Paired mutations in an antibody Fv modelled against a phage YopX domain protein

The target was a YopX protein domain-containing protein from an unclassified Caudoviricetes phage: MIFKDINNQEIKDGDIVKITDCKWNDYDVYEIKYRNDDFWVMAHGEIVDLLLNFSNKNRYDIEVLND

The starting binder was an antibody Fv with these heavy and light variable domains: VH: QVQLVQSGAEVKKPGSSVKVSCKASGGTLRYNDVSWVRQAPGQGLEWMGWISTSNGKTNYAQKFQGRVIITADESSNTAYMELNSLKSEDTAVYYCAKDVITVIGRRYYSLGNIPAIWGQGTMVTVSS VL: DIVLTQTPLSLPVSLGDQASISCRSSQSVVNSKGTSLFHWYLQKPGQSPKLLIYKVSNRLSGVPDRFSGSGSGTDFTLKISRVEAEDLGVYFCSQSDDSQTFTFGAGTKLELK

This is the structural model for those sequences.
């Protein structure tokens, strides 16, 4: 399964992403890890959730952050 | 360190408009939320609105809806606030403020969508 | 709209005193993760506001540990364990509201007796 950010950039293992909950206009920053055929969002070395659970584009904006 | 540098003080007549600029130096406004906050002389802080530089989405305080326009230009690393139909009650110092997001390689630092880094302020005086 | 009520509006102290500033919100606002989007700023005379405490209790890097934030629901407190001269100024609480806006309290002036 291929996930893309708000700029149509493919989300890959090791990407740093900003995920905004558009309802609150509040966000968190996560590292993406591909593991066991799934993409996961990670915070501070811990699994937070499946990336799939942020796929509702009416609720969440995902943006890959480049340095 | 990122710094926000605002345009200089302005004196305006009632009914006119003002556009204040807020330029980032030492970093980028990319991926940021920029708020505008004003402070009338001797008064508290009043939030006016914000813009997401990622997608250009804005939200304005109801008091300013229809009079304020907040924009950002990523190529010039500058945010703007325009306030129209000025009244004497709009005499204030106008601040821009941004959140903090830093990414270096696979390391990152963020505080969330919180006005954290503030410009020096721009005095706008509205008088006849 | 959310109203933030700070108490006291003026807090005269001697250097070395403990100081406590309260902020009450007209409604509880937590995000989908249960986080209160509640913050504290200090504005010294002639300066821009500076963020001190974000999301209730998190000190910004460089803020001395004599500052502490606490609270939940609608009641939030900023404490200074030993006031120093550099702590004088006006303290503002702020909260994000669920309409994607910000609100500030009216401010508390921390000043010498």
């Amino acid at each position: 399964m291929i996930f893309k950010d708000i700029n149509n950039q493919e989300i890959k293992d090791g990407d740093i992403v900003k995920i905004t909950d558009c309802k609150w206009n509040d966000y968190d920053v996560y590292e993406i890890k591909y593991r066991n055929d799934d993409f996961w969002v990670m915070a501070h070395g811990e699994i937070v959730d499946l990336l799939l659970n942020f796929s509702n584009k009416n609720r969440y904006d995902i943006e890959v952050l480049n340095d | 360190q990122v710094q926000l540098v605002q345009s200089g003080a302005e004196v305006k007549k009632p009914g006119s408009s003002v556009k204040v600029s807020c330029k980032a130096s030492g970093g980028t406004l990319r991926y940021n939320d920029v708020s505008w906050v004003r402070q009338a002389p001797g008064q508290g802080l009043e939030w006016m609105g914000w813009i997401s530089t990622s997608n250009g989405k804005t939200n304005y305080a109801q008091k300013f809806q229809g009079r304020v326009i907040i924009t950002a230009d990523e190529s010039s690393n500058t945010a703007y606030m325009e306030l129209n139909s000025l009244k004497s009650e709009d005499t204030a110092v106008y601040y821009c403020a941004k959140d903090v997001i830093t990414v270096i390689g696979r390391r990152y630092y963020s505080l969330g969508n919180i006005p954290a880094i503030w410009g020096q302020g721009t005095m706008v005086t509205v008088s006849s | 709209d959310i109203v933030l009520t700070q108490t006291p509006l003026s807090l005269p102290v001697s250097l070395g005193d403990q100081a406590s500033i309260s902020c009450r919100s007209s409604q509880s606002v937590v995000n989908s993760k249960g986080t209160s989007l509640f913050h504290w700023y200090l504005q010294k005379p002639g300066q821009s506001p500076k963020l001190l405490i974000y999301k209730v209790s998190n000190r910004l890097s460089g803020v001395p540990d004599r500052f502490s934030g606490s609270g939940s629901g609608t009641d939030f407190t900023l404490k200074i364990s030993r006031v120093e001269a550099e702590d004088l100024g006006v303290y503002f609480c702020s909260q994000s509201d669920d309409s994607q806006t910000f609100t500030f309290g009216a401010g508390t002036k921390l000043e010498l007796k």

The site centred on target residues Trp24 to Glu31, together with the strand carrying Ile16 and Lys18 and the tail from Asp61 to Asp67. Heavy CDR3 covered Ile16, Tyr27 and Val29, heavy CDR1 and CDR2 reached the tail, and the light chain lay against Trp24, Asp26 and Asp28. All structures and binding effects described here came from computation, not from experiment. Numbering is sequential along each chain rather than by an antibody scheme. Binder residues are marked heavy or light, and unmarked residues belong to the target. Each mutant was made from, and compared with, the best design so far, called the template.

The mutant with heavy Val103→Tyr and light Lys33→Asn was predicted to bind the target much more loosely. No reliable complex emerged, so its new contacts were unknown. In the template, heavy Val103 in CDR3 rested on Ile16 and Leu65, while light Lys33 in CDR1 formed a salt bridge with Asp28 and a hydrogen bond with Tyr30. Tyrosine may have been too bulky for the valine's place, and the shorter, neutral asparagine could not supply the salt bridge. The starting design remained the template.

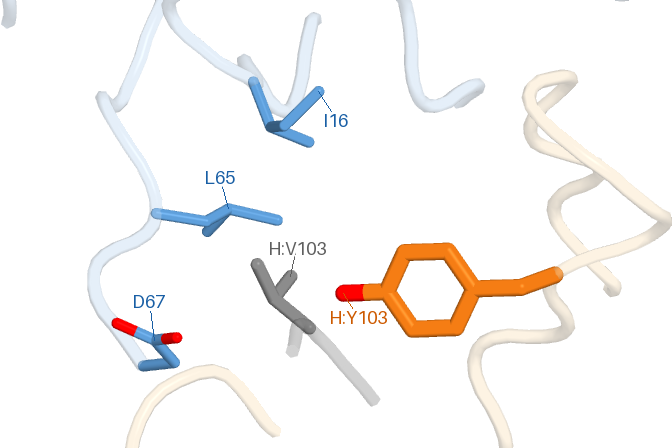
Heavy Val103→Tyr laid onto the template's pose near Ile16, Leu65 and Asp67, with the old side chain gray, the new one orange and target residues blue. Each close-up shows one of several predicted models, with close polar atoms joined by dashes; some don't hold up in repeat predictions, and the text doesn't count them.

Relative to the template, heavy Ser110→Tyr with light Ser32→Asp strengthened the predicted association. Heavy Ser110 in CDR3 had touched only Val29, whereas the tyrosine lay across Tyr27, Asp28 and Val29 and hydrogen-bonded to Asp28. Light Asp32 in CDR1 exchanged the serine's hydrogen bond to Asp21 for a salt bridge with Arg59, although it placed a negative charge near Asp21. Nearby, heavy Val100 gained a backbone hydrogen bond to Tyr27 and heavy Ile101 reached Val29 and Leu65, while heavy Tyr108 lost contact with Tyr30 and light Asn31 lost its bond to Asp26. The wider packing and the new charge pair probably outweighed these costs. This mutant became the template.

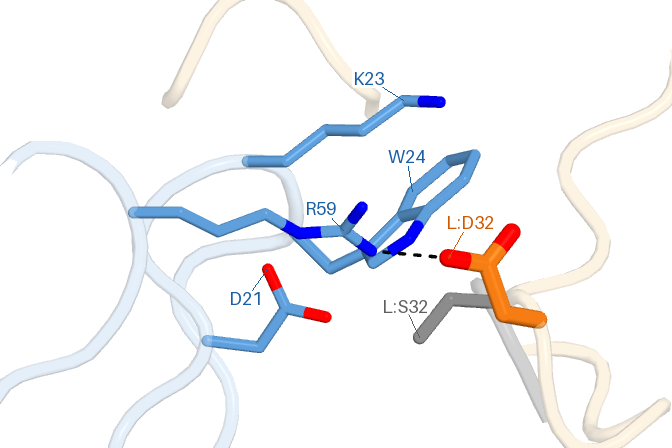
Light Ser32→Asp with target Asp21, Lys23, Trp24 and Arg59.

In the heavy Ser54→Gln, heavy Tyr110→Asp mutant, the modelled interaction was greatly weakened. Its position on the target could not be settled. Heavy Ser54 in CDR2 had hydrogen-bonded to Glu63, a geometry that the longer glutamine might not reproduce. Aspartate at heavy 110 removed the aromatic ring and would have put a negative charge beside Asp28. Either change could have been responsible, and neither was kept.

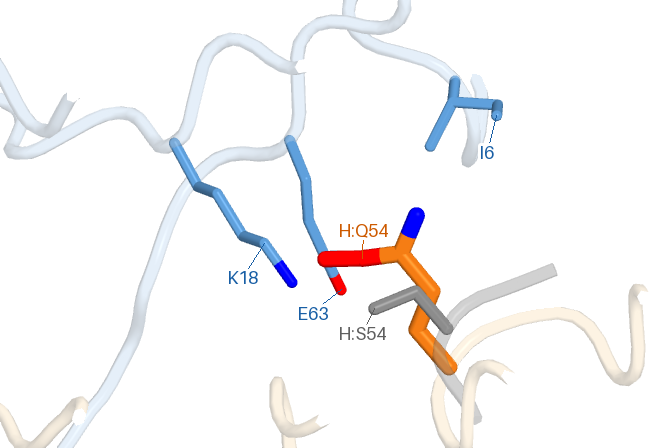
Heavy Ser54→Gln with target Ile6, Lys18 and Glu63.

The model suggested that heavy Ser54→His with heavy Tyr108→Val left affinity far lower than before. The histidine leaned against Glu63 without the serine's hydrogen bond. In CDR3, heavy Tyr108 had covered Ile16 and Val29, but the smaller valine touched Val29 and Leu65 instead. Heavy Val103 also lost Ile16, and heavy Ile101 lost Val29 and Leu65. This suggested that the large ring helped organize the loop over the hydrophobic patch, though the missing hydrogen bond may also have mattered. The template was unchanged.

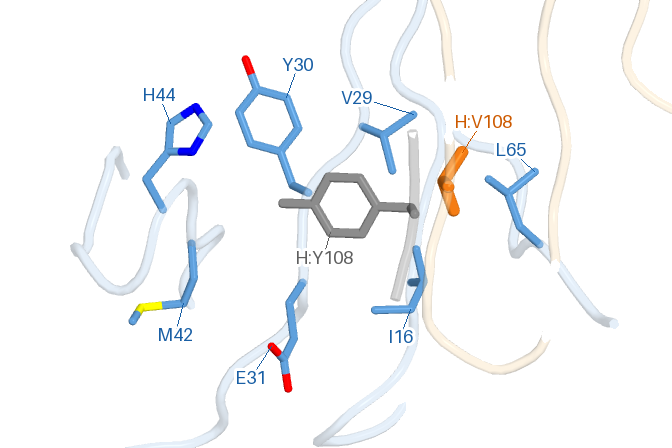
Heavy Tyr108→Val among target residues including Ile16, Val29, Tyr30 and Leu65.

Heavy Asn59→Gln with light Val56→Ala made the Fv a better predicted binder than the template. Heavy Asn59 in CDR2 had only grazed Asn25, and the glutamine made no lasting contact. Light position 56, also in CDR2, had no stable contact with either side chain. Elsewhere, light Asp32 gained packing and a hydrogen bond with Trp24. The contacts at the mutated positions did not explain the gain, which may have been indirect. Both mutations were carried forward.

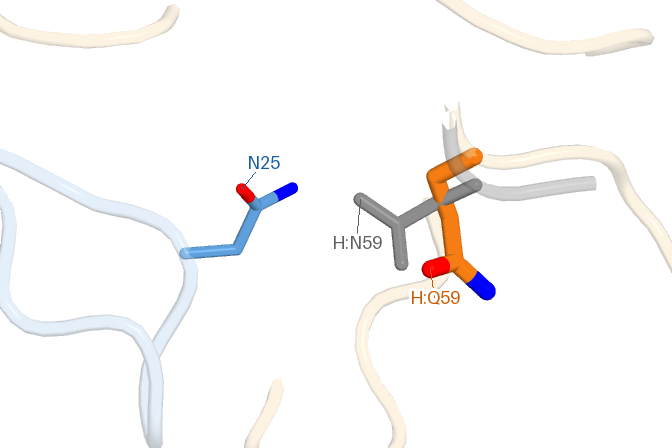
Heavy Asn59→Gln with target Asn25.

With heavy Arg30→Lys and heavy Tyr31→Trp, both in CDR1, the Fv was expected to bind about as tightly as the template. Arginine and lysine alike only brushed Asn66. The tryptophan kept the backbone hydrogen bond to Lys18 and the contact with Leu65, but traded packing on Glu63 and a bond to the Asn66 backbone for packing on Asn66. Light Gln100 gained a contact with Cys22, and heavy Gly105 lost its backbone bond to Asp67. The tail appeared to accommodate either aromatic ring, and the mutant was not adopted.

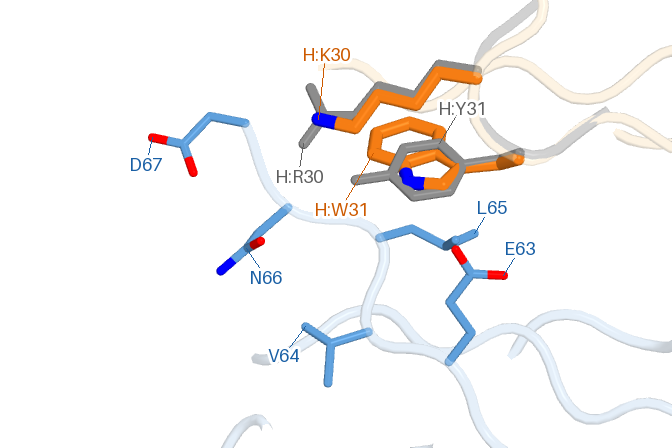
Heavy Tyr31→Trp and heavy Arg30→Lys beside target residues Glu63 to Asp67.

Relative to the template, heavy Asn55→Ser with light Asp98→Tyr did not appreciably alter the computed association. Heavy Asn55 in CDR2, initially hydrogen-bonded to Asp61, by now rested on Ile6, which the shorter serine scarcely reached. Light Asp98 in CDR3 had lain against Trp24, but the tyrosine found no regular partner despite its size. Both contacts therefore seemed peripheral. The template was retained.

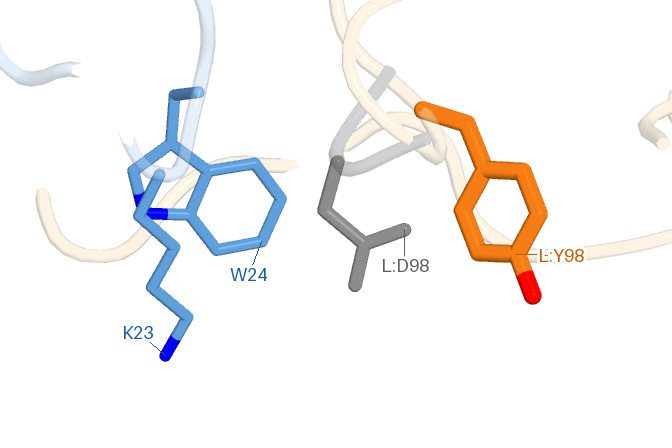
Light Asp98→Tyr with target Lys23 and Trp24.

In the light Asn31→Arg, light Lys55→Arg mutant, the predicted interaction was severely weakened, and no dependable binding arrangement was found. Light Asn31 in CDR1 had sat against Trp24, and light Lys55 in CDR2 had formed a salt bridge with Asp26. Added positive charge might seem suited to this acidic stretch, but arginine is much longer than asparagine and has a broader tip than lysine. Poor fit at either position was a plausible cause, and both mutations were dropped.

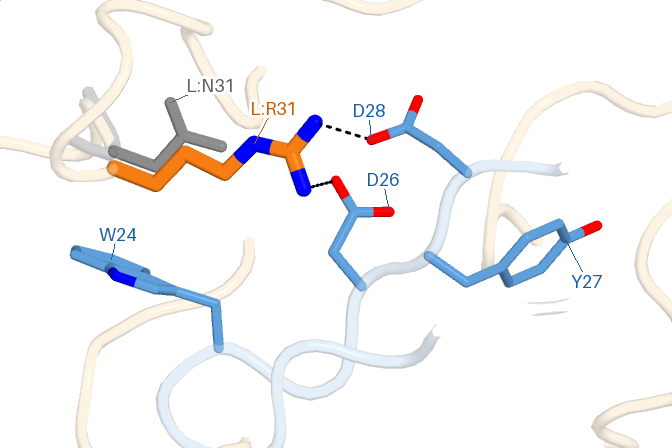
Light Asn31→Arg with target Trp24, Asp26, Tyr27 and Asp28.

Modelling indicated that heavy Asn55→His with light Lys33→Ile left affinity much lower than before. The binder shifted on the target, and neither new side chain held a contact. The histidine gave up Ile6, and the isoleucine could form neither the salt bridge to Asp28 nor the hydrogen bond to Tyr30. Since serine had been tolerated at heavy 55, and another mutant lacking light Lys33 had also fared badly, loss of the lysine was the likelier cause, although it was not isolated. The template stood.

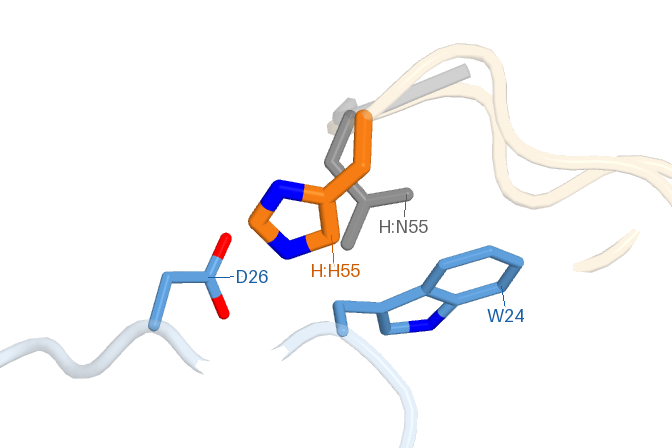
Heavy Asn55→His, with the template laid onto the mutant's pose and target Trp24 and Asp26 drawn.

Relative to the template, heavy Arg30→Lys with heavy Asp33→Asn produced a better predicted binder. The lysine lacked even the arginine's faint contact with Asn66. Heavy Asp33, also in CDR1, had formed a salt bridge with Lys18, whereas the asparagine only skimmed Lys18 and Tyr27. These losses did not explain the improvement. One possibility was that removing a negative charge helped against a generally acidic target, but the two mutations were not tested singly. This mutant became the template.

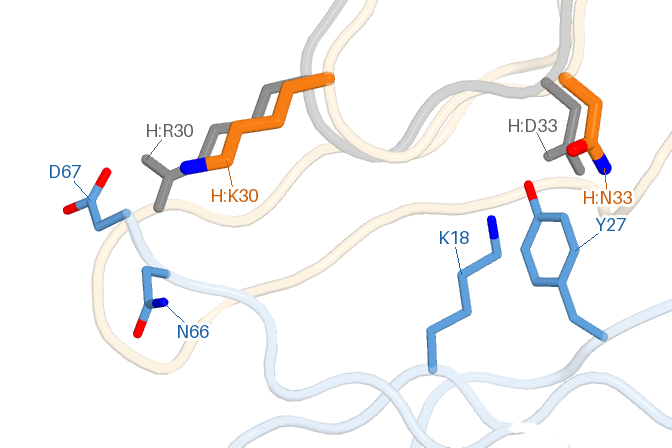
Heavy Asp33→Asn and heavy Arg30→Lys with target Lys18, Tyr27, Asn66 and Asp67.

The mutant carrying heavy Tyr110→Asn and light Asp32→Asn was computed to bind far more loosely. Heavy Asn110 still touched Tyr27 and Val29, but lost both the packing and the hydrogen bond with Asp28. Light Asn32 lay against Trp24 and avoided the like charge of Asp21, at the cost of the Arg59 salt bridge. Heavy Tyr31 made added contact with Asn66, while heavy Arg106 came close to the target's similarly charged Lys33. Relief of the repulsion at Asp21 apparently could not offset these costs, and the mutations were discarded.

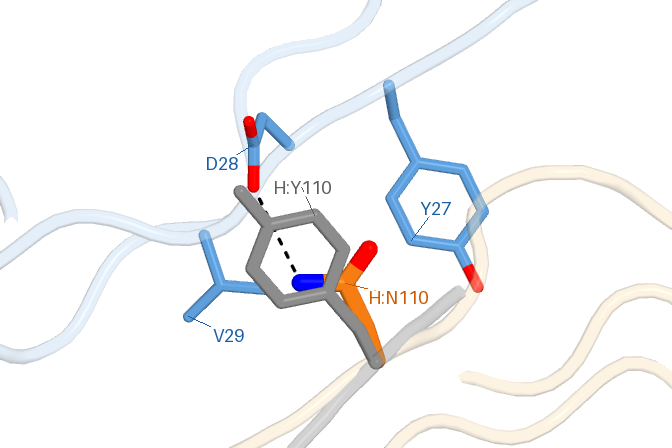
Heavy Tyr110→Asn with target Tyr27, Asp28 and Val29.

Heavy Tyr110→Ser with light Asp32→Ser, which restored the two starting residues, sharply weakened the predicted association. Heavy Ser110 made only glancing contact with Tyr27 and Val29, and light Ser32 had no stable partner in place of Arg59. The backbone hydrogen bond from heavy Val100 to Tyr27 also disappeared. The reversal supported the value of the tyrosine and aspartate as a pair without apportioning it, and both stayed in the template.

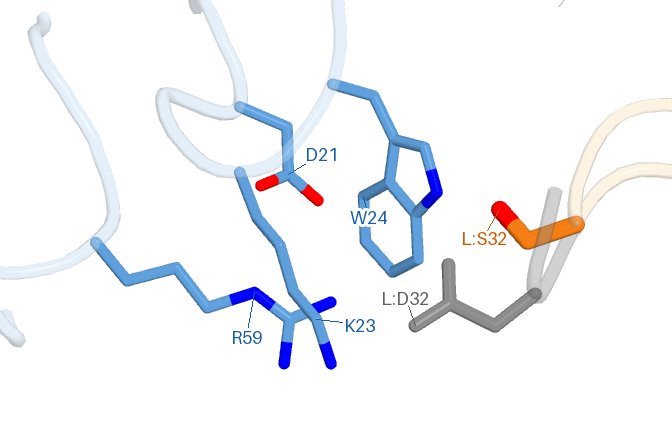
Light Asp32→Ser with target Asp21, Lys23, Trp24 and Arg59.

In the heavy Tyr108→Phe, light Asn31→Gly mutant, the modelled interaction was markedly weakened. The phenylalanine kept the contacts with Ile16 and Val29 and added Tyr30, whereas the glycine was left with almost no hold on Trp24. Reduced packing and a more flexible light CDR1 offered the simpler explanation. A role for the tyrosine hydroxyl, which had bonded to the Val29 backbone in the starting design, could not be excluded. Neither mutation was kept.

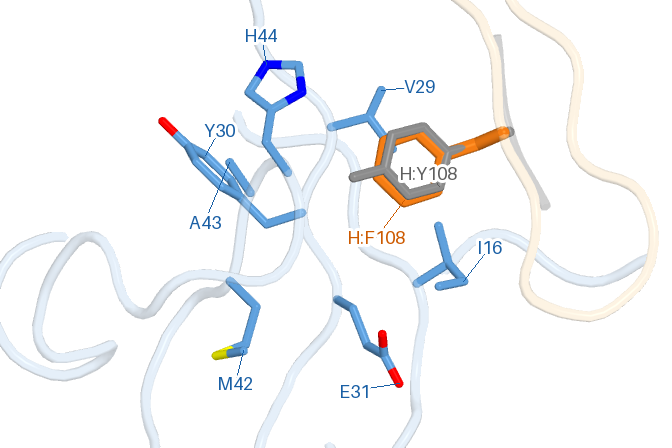
Heavy Tyr108→Phe among target residues including Ile16, Val29, Tyr30 and Glu31.

The model suggested that heavy Asp99→Ala with heavy Gly112→Ala left affinity far below that of the template. It gave no trustworthy placement of the binder. Both CDR3 residues had hydrogen-bonded to Tyr27, heavy Asp99 through the side chain that also lay against it, and heavy Gly112 through its backbone. Alanine removed the carboxylate at the first position and may have crowded or reshaped the loop at the second. The template was unchanged.

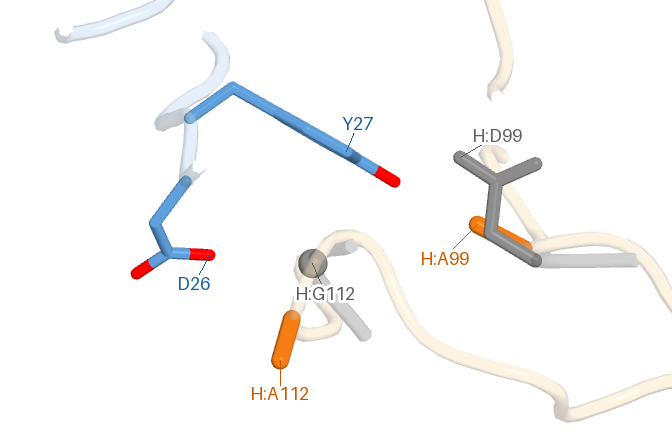
Heavy Gly112→Ala and heavy Asp99→Ala with target Asp26 and Tyr27.

Relative to the template, heavy Asp99→Asn with heavy Tyr110→Leu made the Fv a much poorer predicted binder. Again the complex was too uncertain for new contacts to be assigned. Asparagine preserved the size of heavy Asp99 but was likely a weaker hydrogen-bond acceptor for Tyr27. Leucine offered hydrophobic bulk, but neither the flat ring that had spanned Tyr27 to Val29 nor a hydroxyl for Asp28. Both mutations were set aside.

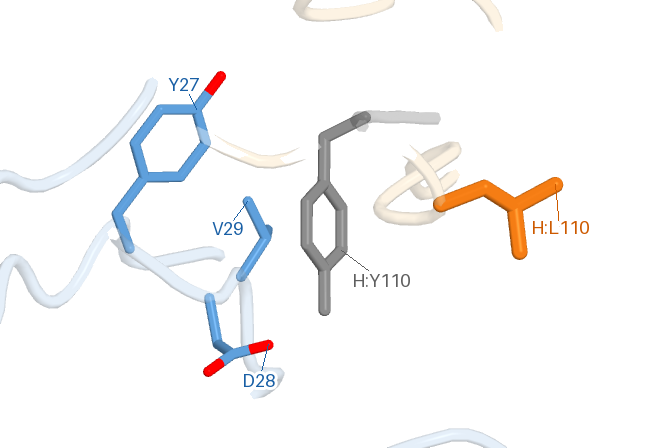
Heavy Tyr110→Leu laid onto the template's pose beside target Tyr27, Asp28 and Val29.

The best design overall carried heavy Arg30→Lys, Asp33→Asn, Asn59→Gln and Ser110→Tyr, with light Ser32→Asp and Val56→Ala. It was predicted to bind far better than the starting Fv, and its interface was modelled with confidence.

Its sequence was: VH: QVQLVQSGAEVKKPGSSVKVSCKASGGTLKYNNVSWVRQAPGQGLEWMGWISTSNGKTQYAQKFQGRVIITADESSNTAYMELNSLKSEDTAVYYCAKDVITVIGRRYYYLGNIPAIWGQGTMVTVSS VL: DIVLTQTPLSLPVSLGDQASISCRSSQSVVNDKGTSLFHWYLQKPGQSPKLLIYKASNRLSGVPDRFSGSGSGTDFTLKISRVEAEDLGVYFCSQSDDSQTFTFGAGTKLELK

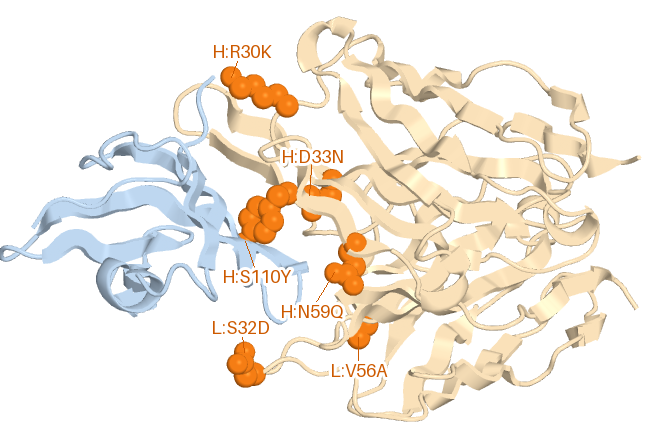
The whole final complex, with the target pale blue, the binder pale orange and side chains that differ from the start as orange spheres.

The predictions favored a binder that surrounded Tyr27 and covered the hydrophobic patch of Ile16, Val29 and Leu65. Around Tyr27, they favored an aspartate at heavy 99, a glycine at heavy 112 and a tyrosine at heavy 110 that could also hydrogen-bond to Asp28. Over the patch, they favored aliphatic side chains at heavy 101 and 103 and a tyrosine at heavy 108. The preferred polar partners were light Lys33 for Asp28, light Lys55 for Asp26, light Asp32 for Arg59, heavy Ser54 for Glu63 and the compact light Asn31 against Trp24. Heavy 30, 31 and 55 and light 98 accepted some substitution, and the salt bridge to Lys18 appeared dispensable. The changes to avoid were shrinking the CDR3 tyrosines, neutralizing heavy Asp99 or light Lys33, and adding bulk at heavy 54, heavy 103 or light 31. Because every mutant carried two mutations, each single-position preference remained an inference.